Substitutions in a minibinder against a putative pterin-4-alpha-carbinolamine dehydratase

The target is a putative bacterial pterin-4-alpha-carbinolamine dehydratase.

Target sequence: MTIQPASDQHLQAFLNSHPHWTVHNQKLHGQWVFENFVQAFAFMTAVALTAEAANHHPDWSNQYQRVTIDLTTHEAGGITQRDFELAEQIDRIVDHFQQGK

Starting binder: MNKERLLEELAELIRYYGVDEDDEDSEIAEAVAGGGIMALALLFPDMSEEEIKEEVKKTLDEHGIDAEKVMRYYERFMERLRKARQ

The predicted pose of the binder on its target:
């Protein structure tokens, strides 16, 4: 089953309405800094369960209180609606943490 | 989205990271319990926090995991989170 990459128009609309996400190396890219490592790891745990529920998983890394997330749909060769949906869920998770400044 | 599957996944994470161990100061245990239960509440908004906690406790009991200890870690996480948000 083949899902297609989002059109440039759909991608731009998403970016305009979701300012925490950018495009980096043809993936949705987001980075957040939390108050401490415990908050960052708790955020990652919440994202992990959400990704598992969606059967769609991020490329990501963590350095102390910083979490970097890249989203793409590998089988489509680019960013798809599945990436947009997971990104929106991640934004909701971030809101609950009141991401540290 | 299958609630029962997600409850099982959380139980596996708790076992893997040793949240039910005797280490009362584990930061990882707090993070896993806190982040995991929070995610379930976000994924199932029609359920109250109490209903989510009861489902988690039930699943942990079925797996022989000390649910009361896990809930103490969750409450510590929530307390820290509320303070950070002030």
């Amino acid at each position: 089953m083949t899902i297609q990459p989002a059109s440039d128009q759909h991608l731009q609309a998403f970016l305009n309405s979701h300012p925490h996400w950018t495009v980096h190396n043809q993936k949705l890219h987001g980075q957040w800094v939390f108050e401490n490592f415990v908050q960052a790891f708790a955020f990652m745990t919440a994202v992990a369960l959400t990704a598992e529920a969606a059967n769609h998983h991020p490329d990501w890394s963590n350095q102390y209180q910083r979490v970097t997330i890249d989203l793409t749909t590998h089988e489509a060769g680019g960013i798809t609606q599945r990436d947009f949906e997971l990104a929106e869920q991640i934004d909701r998770i971030v809101d609950h943490f009141q991401q540290g400044k | 989205m299958n609630k029962e599957r997600l409850l099982e996944e959380l139980a596996e994470l708790i076992r893997y990271y040793g949240v039910d161990e005797d280490d009362e100061d584990s930061e990882i245990a707090e993070a896993v319990a806190g982040g995991g239960i929070m995610a379930l509440a976000l994924l199932f908004p029609d359920m109250s926090e109490e209903e989510i906690k009861e489902e988690v406790k039930k699943t942990l009991d079925e797996h022989g995991i000390d649910a009361e200890k896990v809930m103490r870690y969750y409450e510590r996480f929530m307390e820290r989170l509320r303070k950070a948000r002030q």

All structures and binding effects here are model predictions, and none is an experimental finding.

1. The first mutant has arginine in place of Glu9 and methionine in place of Leu42. In the starting binder, Glu9 on helix 1 lies against the target's like-charged Glu52, and Leu42 on helix 2 meets target Ile93 and His96. After these substitutions, predicted binding is much tighter, and both carry forward into the running best. Arg9 forms a salt bridge with Glu52, and Met42 additionally reaches target Arg92. Turning repulsion into attraction probably helps, although the longer methionine may share the credit.

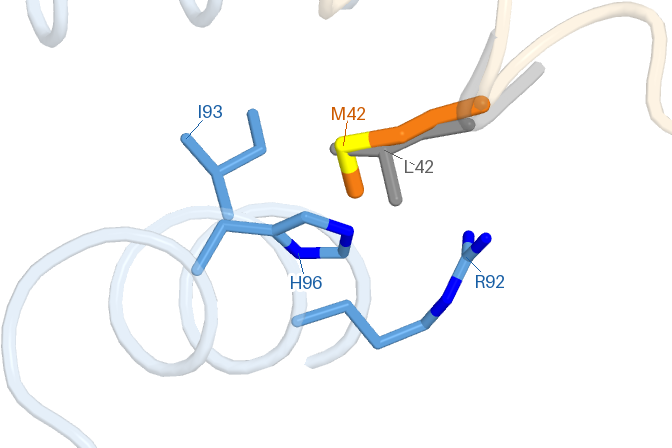
Methionine in place of Leu42 beside target Arg92, Ile93 and His96, with the old side chain gray, the new one orange and target residues blue. Here and below, any dashes link polar atoms that lie close in one sampled model; the text goes by what most predictions agree on, which may be fewer bonds.

2. Leucine replaces Arg9, the partner of target Glu52, and lysine replaces Ala31, which sits on helix 2 against target Val38, Phe41 and Ala42. Edited this way, the binder is predicted to bind much less strongly than the running best. No reliable bound arrangement emerges. Leucine cannot form the salt bridge, and lysine brings bulk and charge to a snug nonpolar site, so either could be responsible.

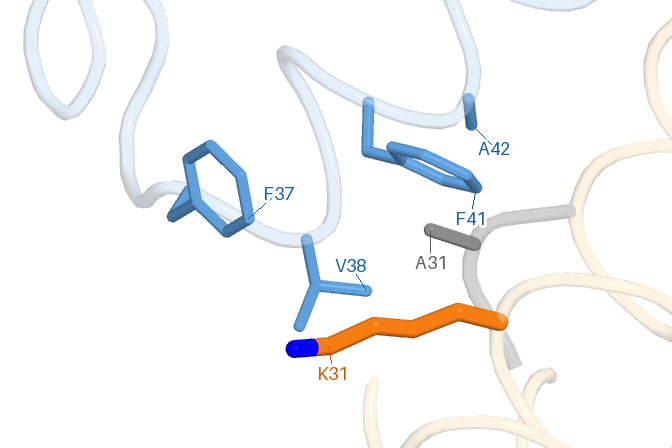
Lysine in place of Ala31, with target Phe37, Val38, Phe41 and Ala42.

3. Lysine takes the place of both Leu81 and Arg85 on helix 4. Leu81 rests on target Phe97, and Arg85 hydrogen-bonds to target Gln99. The sequence containing both lysines is expected to bind more loosely and is set aside. Lys81 trades the Phe97 contact for a hydrogen bond to the backbone of target His96, while Lys85 only grazes Gln99. The new bond apparently does not make up for what is lost.

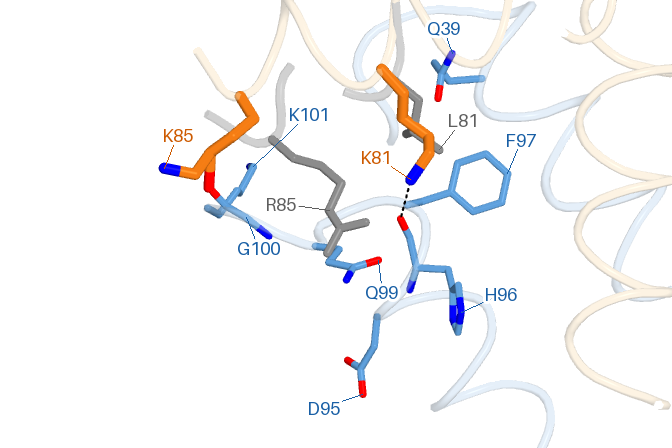
Lysines in place of Leu81 and Arg85, near target His96, Phe97 and Gln99.

4. This mutant has isoleucine in place of the terminal Met1, which touches target Ala53, and alanine in place of Phe77, which reaches from helix 4 to target Ala42 and Phe97. After the substitutions, modelled binding is much looser. Ile1 keeps the Ala53 contact, but Ala77 makes no lasting contact. The gap left by the aromatic ring is the more plausible cause.

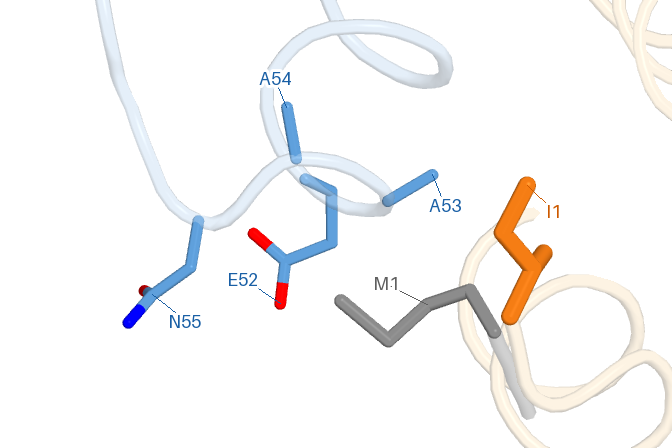
Isoleucine in place of Met1, near target Glu52 and Ala53.

5. Methionine replaces Leu6, which lies on helix 1 against target Glu52 and Ala53, and leucine replaces Glu27, on helix 2 beside target Val38. With these substitutions, the binder is predicted to bind much less strongly. Both positions keep their partners, and binder Met6 and Leu13 even gain contact with target Leu49. The contacts do not explain the loss.

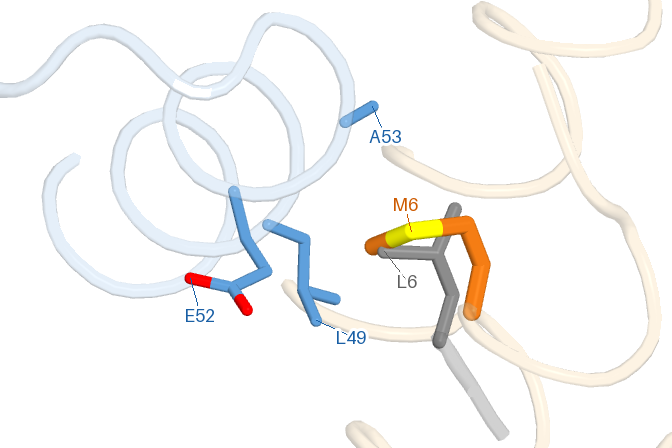
Methionine in place of Leu6, with target Leu49, Glu52 and Ala53.

6. On helix 2, isoleucine goes in place of Leu40, which just brushes target Leu49, and phenylalanine in place of Leu43, which sits against target Thr50 and Ala53. The resulting sequence is expected to bind much more loosely. Ile40 has no persistent contact, Phe43 keeps the same partners, and binder Leu6 and Leu13 now meet Leu49. The ring may fit poorly where leucine did, or the β-branched isoleucine may disturb the helix.

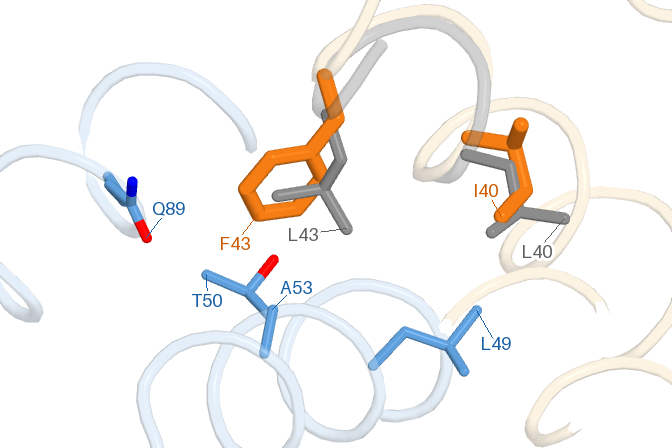
Phenylalanine in place of Leu43 and isoleucine in place of Leu40, near target Leu49, Thr50 and Ala53.

7. Arginine replaces Met1, next to target Ala53, and tyrosine replaces Met42, which lies across target Arg92, Ile93 and His96. After this pair, the binder is predicted to bind more loosely. Arg1 loses hold of the target, while Tyr42 keeps its partners and adds target Gln89. Binder Arg9 also gains target Leu49, and binder Phe77 gains target Val38. The lost terminal contact, or a rigid ring where methionine could flex, may outweigh these additions.

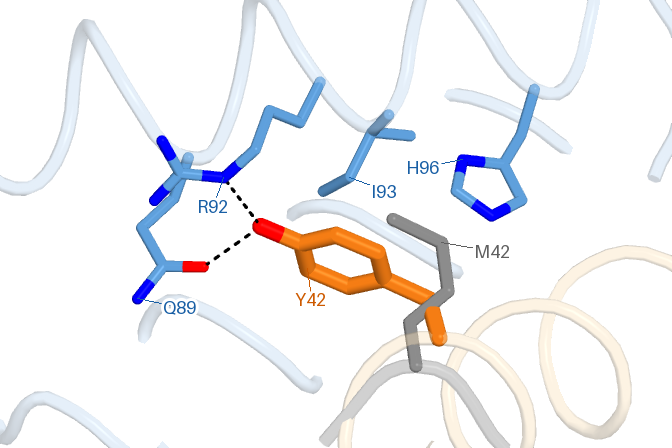
Tyrosine in place of Met42, with target Gln89, Arg92, Ile93 and His96.

8. Here phenylalanine stands in place of Met1, by target Ala53, and methionine in place of Ala31, among target Val38, Phe41 and Ala42. So edited, the binder is predicted to bind much less strongly, and the model cannot place it with confidence. Since uncharged methionine at 31 fares as lysine did, lack of room is a reasonable inference, though neither was tested alone.

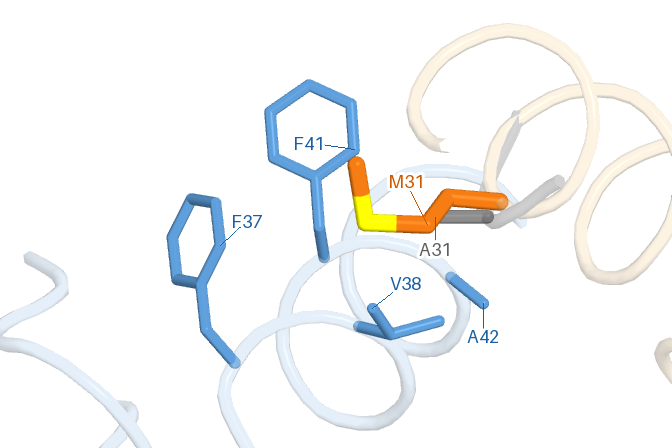
Methionine in place of Ala31, with target Phe37, Val38, Phe41 and Ala42.

9. Glycine replaces Tyr17, which leans from helix 1 onto target Phe41, and arginine replaces Phe77, the neighbor of target Ala42 and Phe97. The sequence containing these substitutions is expected to bind much more loosely. Its position on the target is uncertain. Arginine would put a charge on a hydrophobic patch, and glycine may destabilize helix 1.

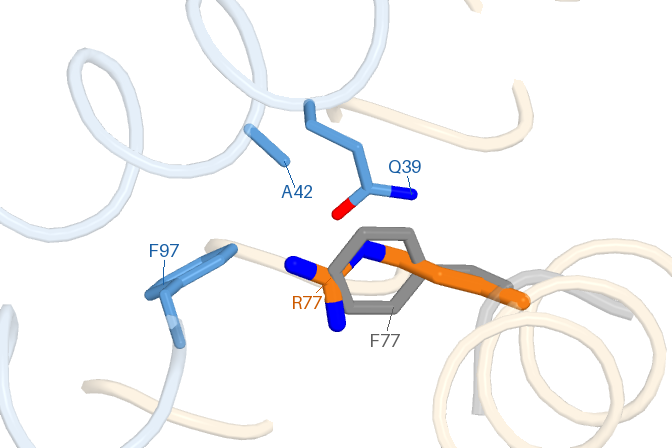
Arginine in place of Phe77, with target Gln39, Ala42 and Phe97.

10. This mutant has tyrosine in place of Val32, on helix 2 against target Phe41, and serine in place of Leu81, against target Phe97. After both, computed binding is much looser. No dependable complex is obtained. Tyrosine may crowd Phe41, while the small, polar serine would leave Phe97 less covered.

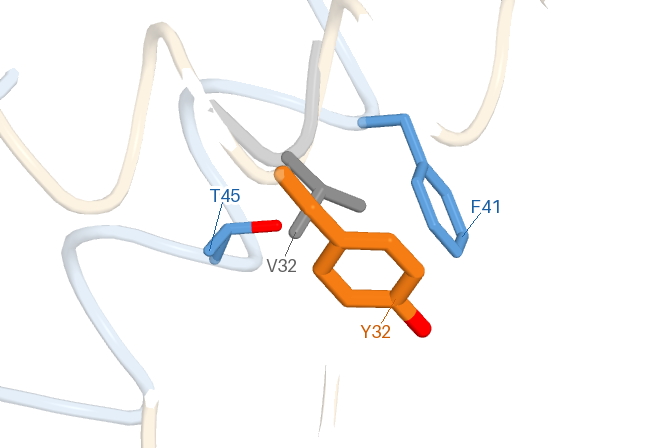
Tyrosine in place of Val32, with target Phe41 and Thr45.

11. Glutamine replaces Glu30, on helix 2 against target Val38, and asparagine replaces Leu43, against target Thr50 and Ala53. With this pair, the binder is predicted to bind much less strongly, and its placement is unresolved. Glutamine removes a charge but preserves shape, so the likelier cause is asparagine, a shorter, polar substitute for leucine that also suits helices poorly.

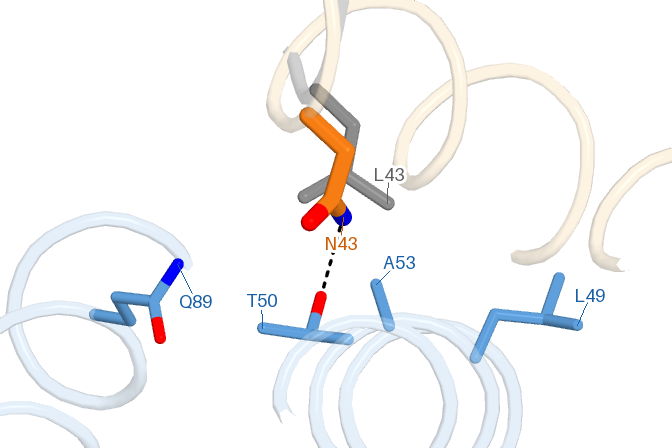
Asparagine in place of Leu43, near target Leu49, Thr50 and Ala53.

12. Threonine goes in place of Arg5, on helix 1 in faint contact with target Glu52, and phenylalanine in place of Glu27, beside target Val38. This sequence is expected to bind much more loosely. Thr5 makes no regular contact, and Phe27 still meets Val38. As with leucine, a hydrophobic residue at 27 accompanies a large loss that the contacts leave unexplained.

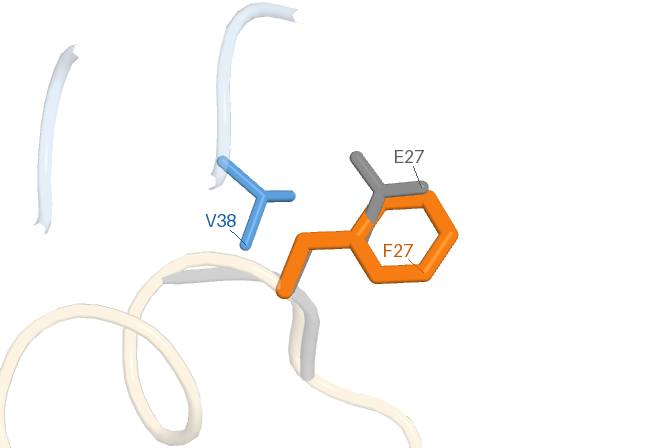
Phenylalanine in place of Glu27, beside target Val38.

13. Tryptophan replaces Tyr17, against target Phe41, and asparagine replaces Met38, which lies on helix 2 against target His96 and Phe97. After these substitutions, the binder is predicted to bind more loosely. Both keep their partners, Asn38 adds a hydrogen bond to His96, and binder Arg85 reaches target Gly100. Asparagine may cover the rings less well than methionine, or tryptophan may be too bulky.

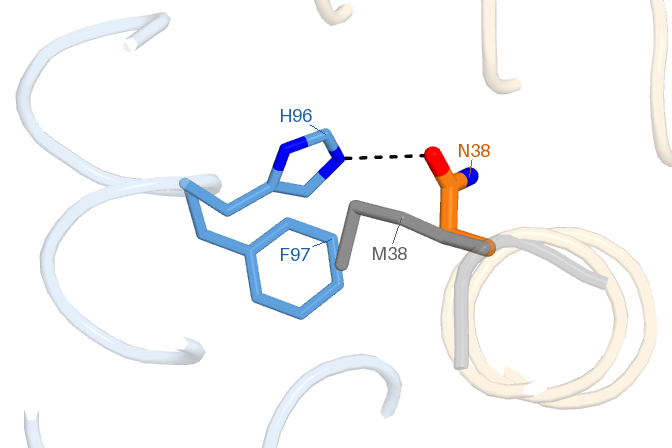
Asparagine in place of Met38, with target His96 and Phe97.

14. Aspartate replaces Glu55, a helix 3 residue with no stable target contact, and serine replaces Ala84, on helix 4 at the fringe of target Glu35 and Gln39. Edited this way, the binder is predicted to bind more strongly, and it becomes the running best. Asp55 stays out of contact, while Ser84 hydrogen-bonds to Glu35 and Gln39. A small hydroxyl suits this polar edge and is the probable source of the gain.

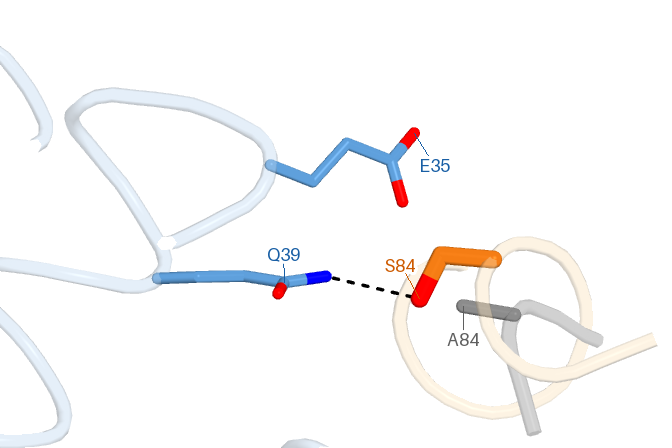
Serine in place of Ala84, with target Glu35 and Gln39.

15. On helix 1, leucine goes in place of Ile14, which has no consistent target contact, and histidine in place of Tyr17, against target Phe41. The sequence containing both is expected to bind more tightly and takes over as the running best. Leu14 remains off the interface, His17 scarcely reaches Phe41, and binder Arg85 gains a hydrogen bond to the backbone of target Gln99. The substituted residues' contacts do not explain the gain, which may be indirect, as leucine favors helices more than isoleucine does.

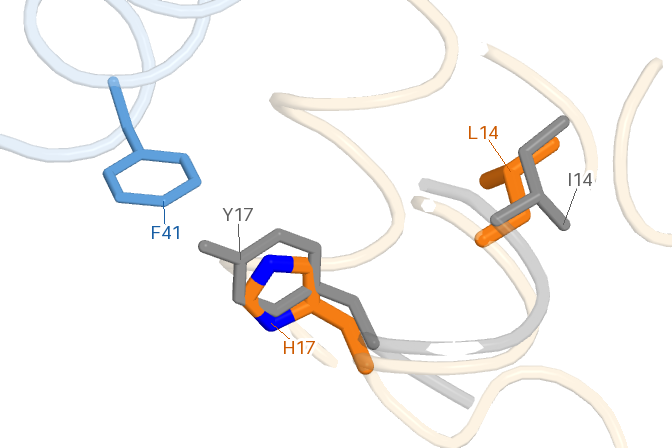
Histidine in place of Tyr17 and leucine in place of Ile14, with target Phe41.

16. Isoleucine replaces Met42, against target Arg92, Ile93 and His96, and valine replaces Leu43, against target Thr50 and Ala53. After the substitutions, predicted binding is much looser. The partners are unchanged and give no explanation. Both new residues are shorter and β-branched, so they may fill the space less well or strain helix 2.

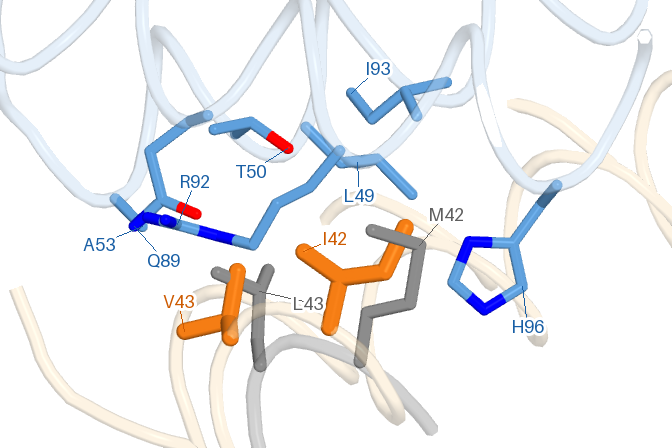
Isoleucine in place of Met42 and valine in place of Leu43, near target Thr50, Ala53, Arg92, Ile93 and His96.

17. Threonine replaces Met38, against target His96 and Phe97, and glutamine replaces Phe77, which now touches target Val38, Ala42 and Phe97. With these, the binder is predicted to bind much less strongly. Thr38 keeps only His96, and Gln77 exchanges its nonpolar contacts for a hydrogen bond to target Gln39. Binder Leu81 gains His96, but binder Glu30, Ser84 and Arg85 lose contact with Val38, Gln39 and Phe97, respectively. Uncovering Phe97 probably accounts for much of the loss.

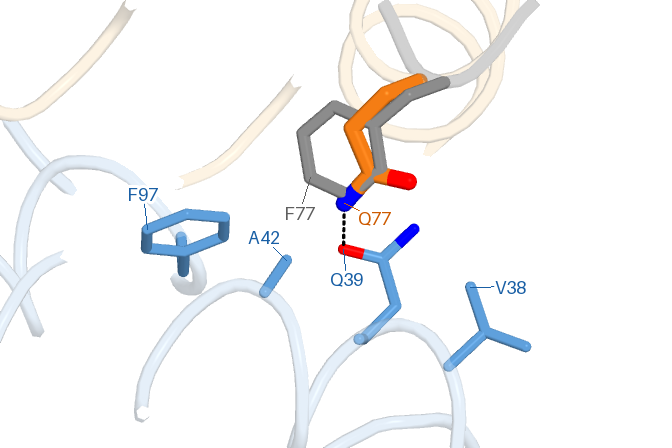
Glutamine in place of Phe77, with target Val38, Gln39, Ala42 and Phe97.

18. Glutamine replaces Arg5, now salt-bridged to target Glu52. Tyrosine replaces Arg85, which lies against target Phe97 and Gln99 and hydrogen-bonds to the backbone of target His96 and Gln99. This sequence is expected to bind about as tightly as the running best, which is retained. Gln5 loses Glu52, which binder Met1 now touches, and Tyr85 keeps the His96 bond and contact with Gln99. Neither arginine appears essential, though opposing effects could cancel.

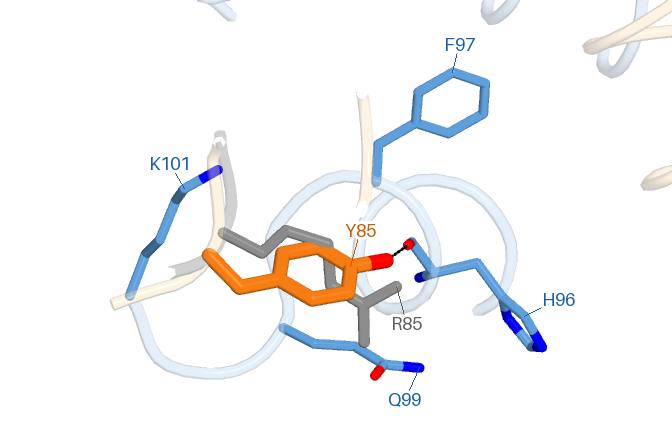
Tyrosine in place of Arg85, near target His96, Phe97 and Gln99.

The best design overall is mutant 15, carrying Arg9, Leu14, His17, Met42, Asp55 and Ser84. It has a confidently modelled interface and is predicted to bind much more tightly than the starting binder.

Final binder: MNKERLLERLAELLRYHGVDEDDEDSEIAEAVAGGGIMALAMLFPDMSEEEIKEDVKKTLDEHGIDAEKVMRYYERFMERLRKSRQ

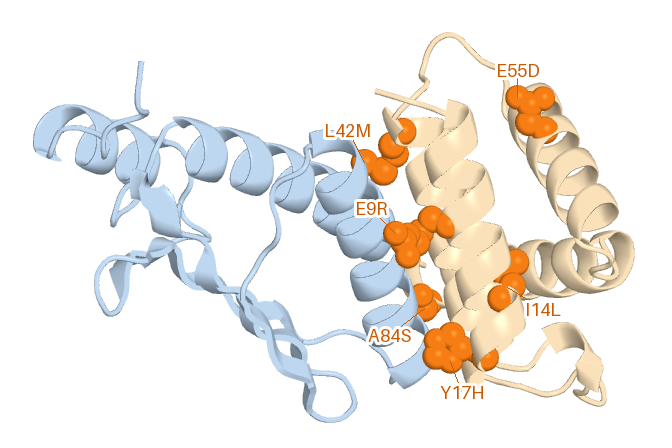
The final complex, with the target pale blue, the binder pale orange and side chains that differ from the start as orange spheres.

The predictions favor close nonpolar packing along the target's helices, with the caveat that every substitution was tested in a pair. On binder helix 2, that means a small Ala31 flanked by Ile28 and Val32 at target Phe41, Ala39 at target Ala46 and Leu49, a flexible Met42 over target Ile93, and Leu43 at target Thr50 and Ala53. Binder Met38, Phe77 and Leu81 supply hydrophobic cover for target Phe97. At the edges, the predictions favor a positive charge at binder position 9 facing target Glu52, and a small hydroxyl at 84 by target Gln39. Binder positions 5 and 85 seem more adaptable.

The predictions disfavor bulk at binder positions 31 and 32, rings or β-branching at 42 and 43, a polar residue at 43, and hydrophobic replacements for Glu27. They also disfavor small or polar residues in place of those covering target Phe97, even when the exchange adds a hydrogen bond.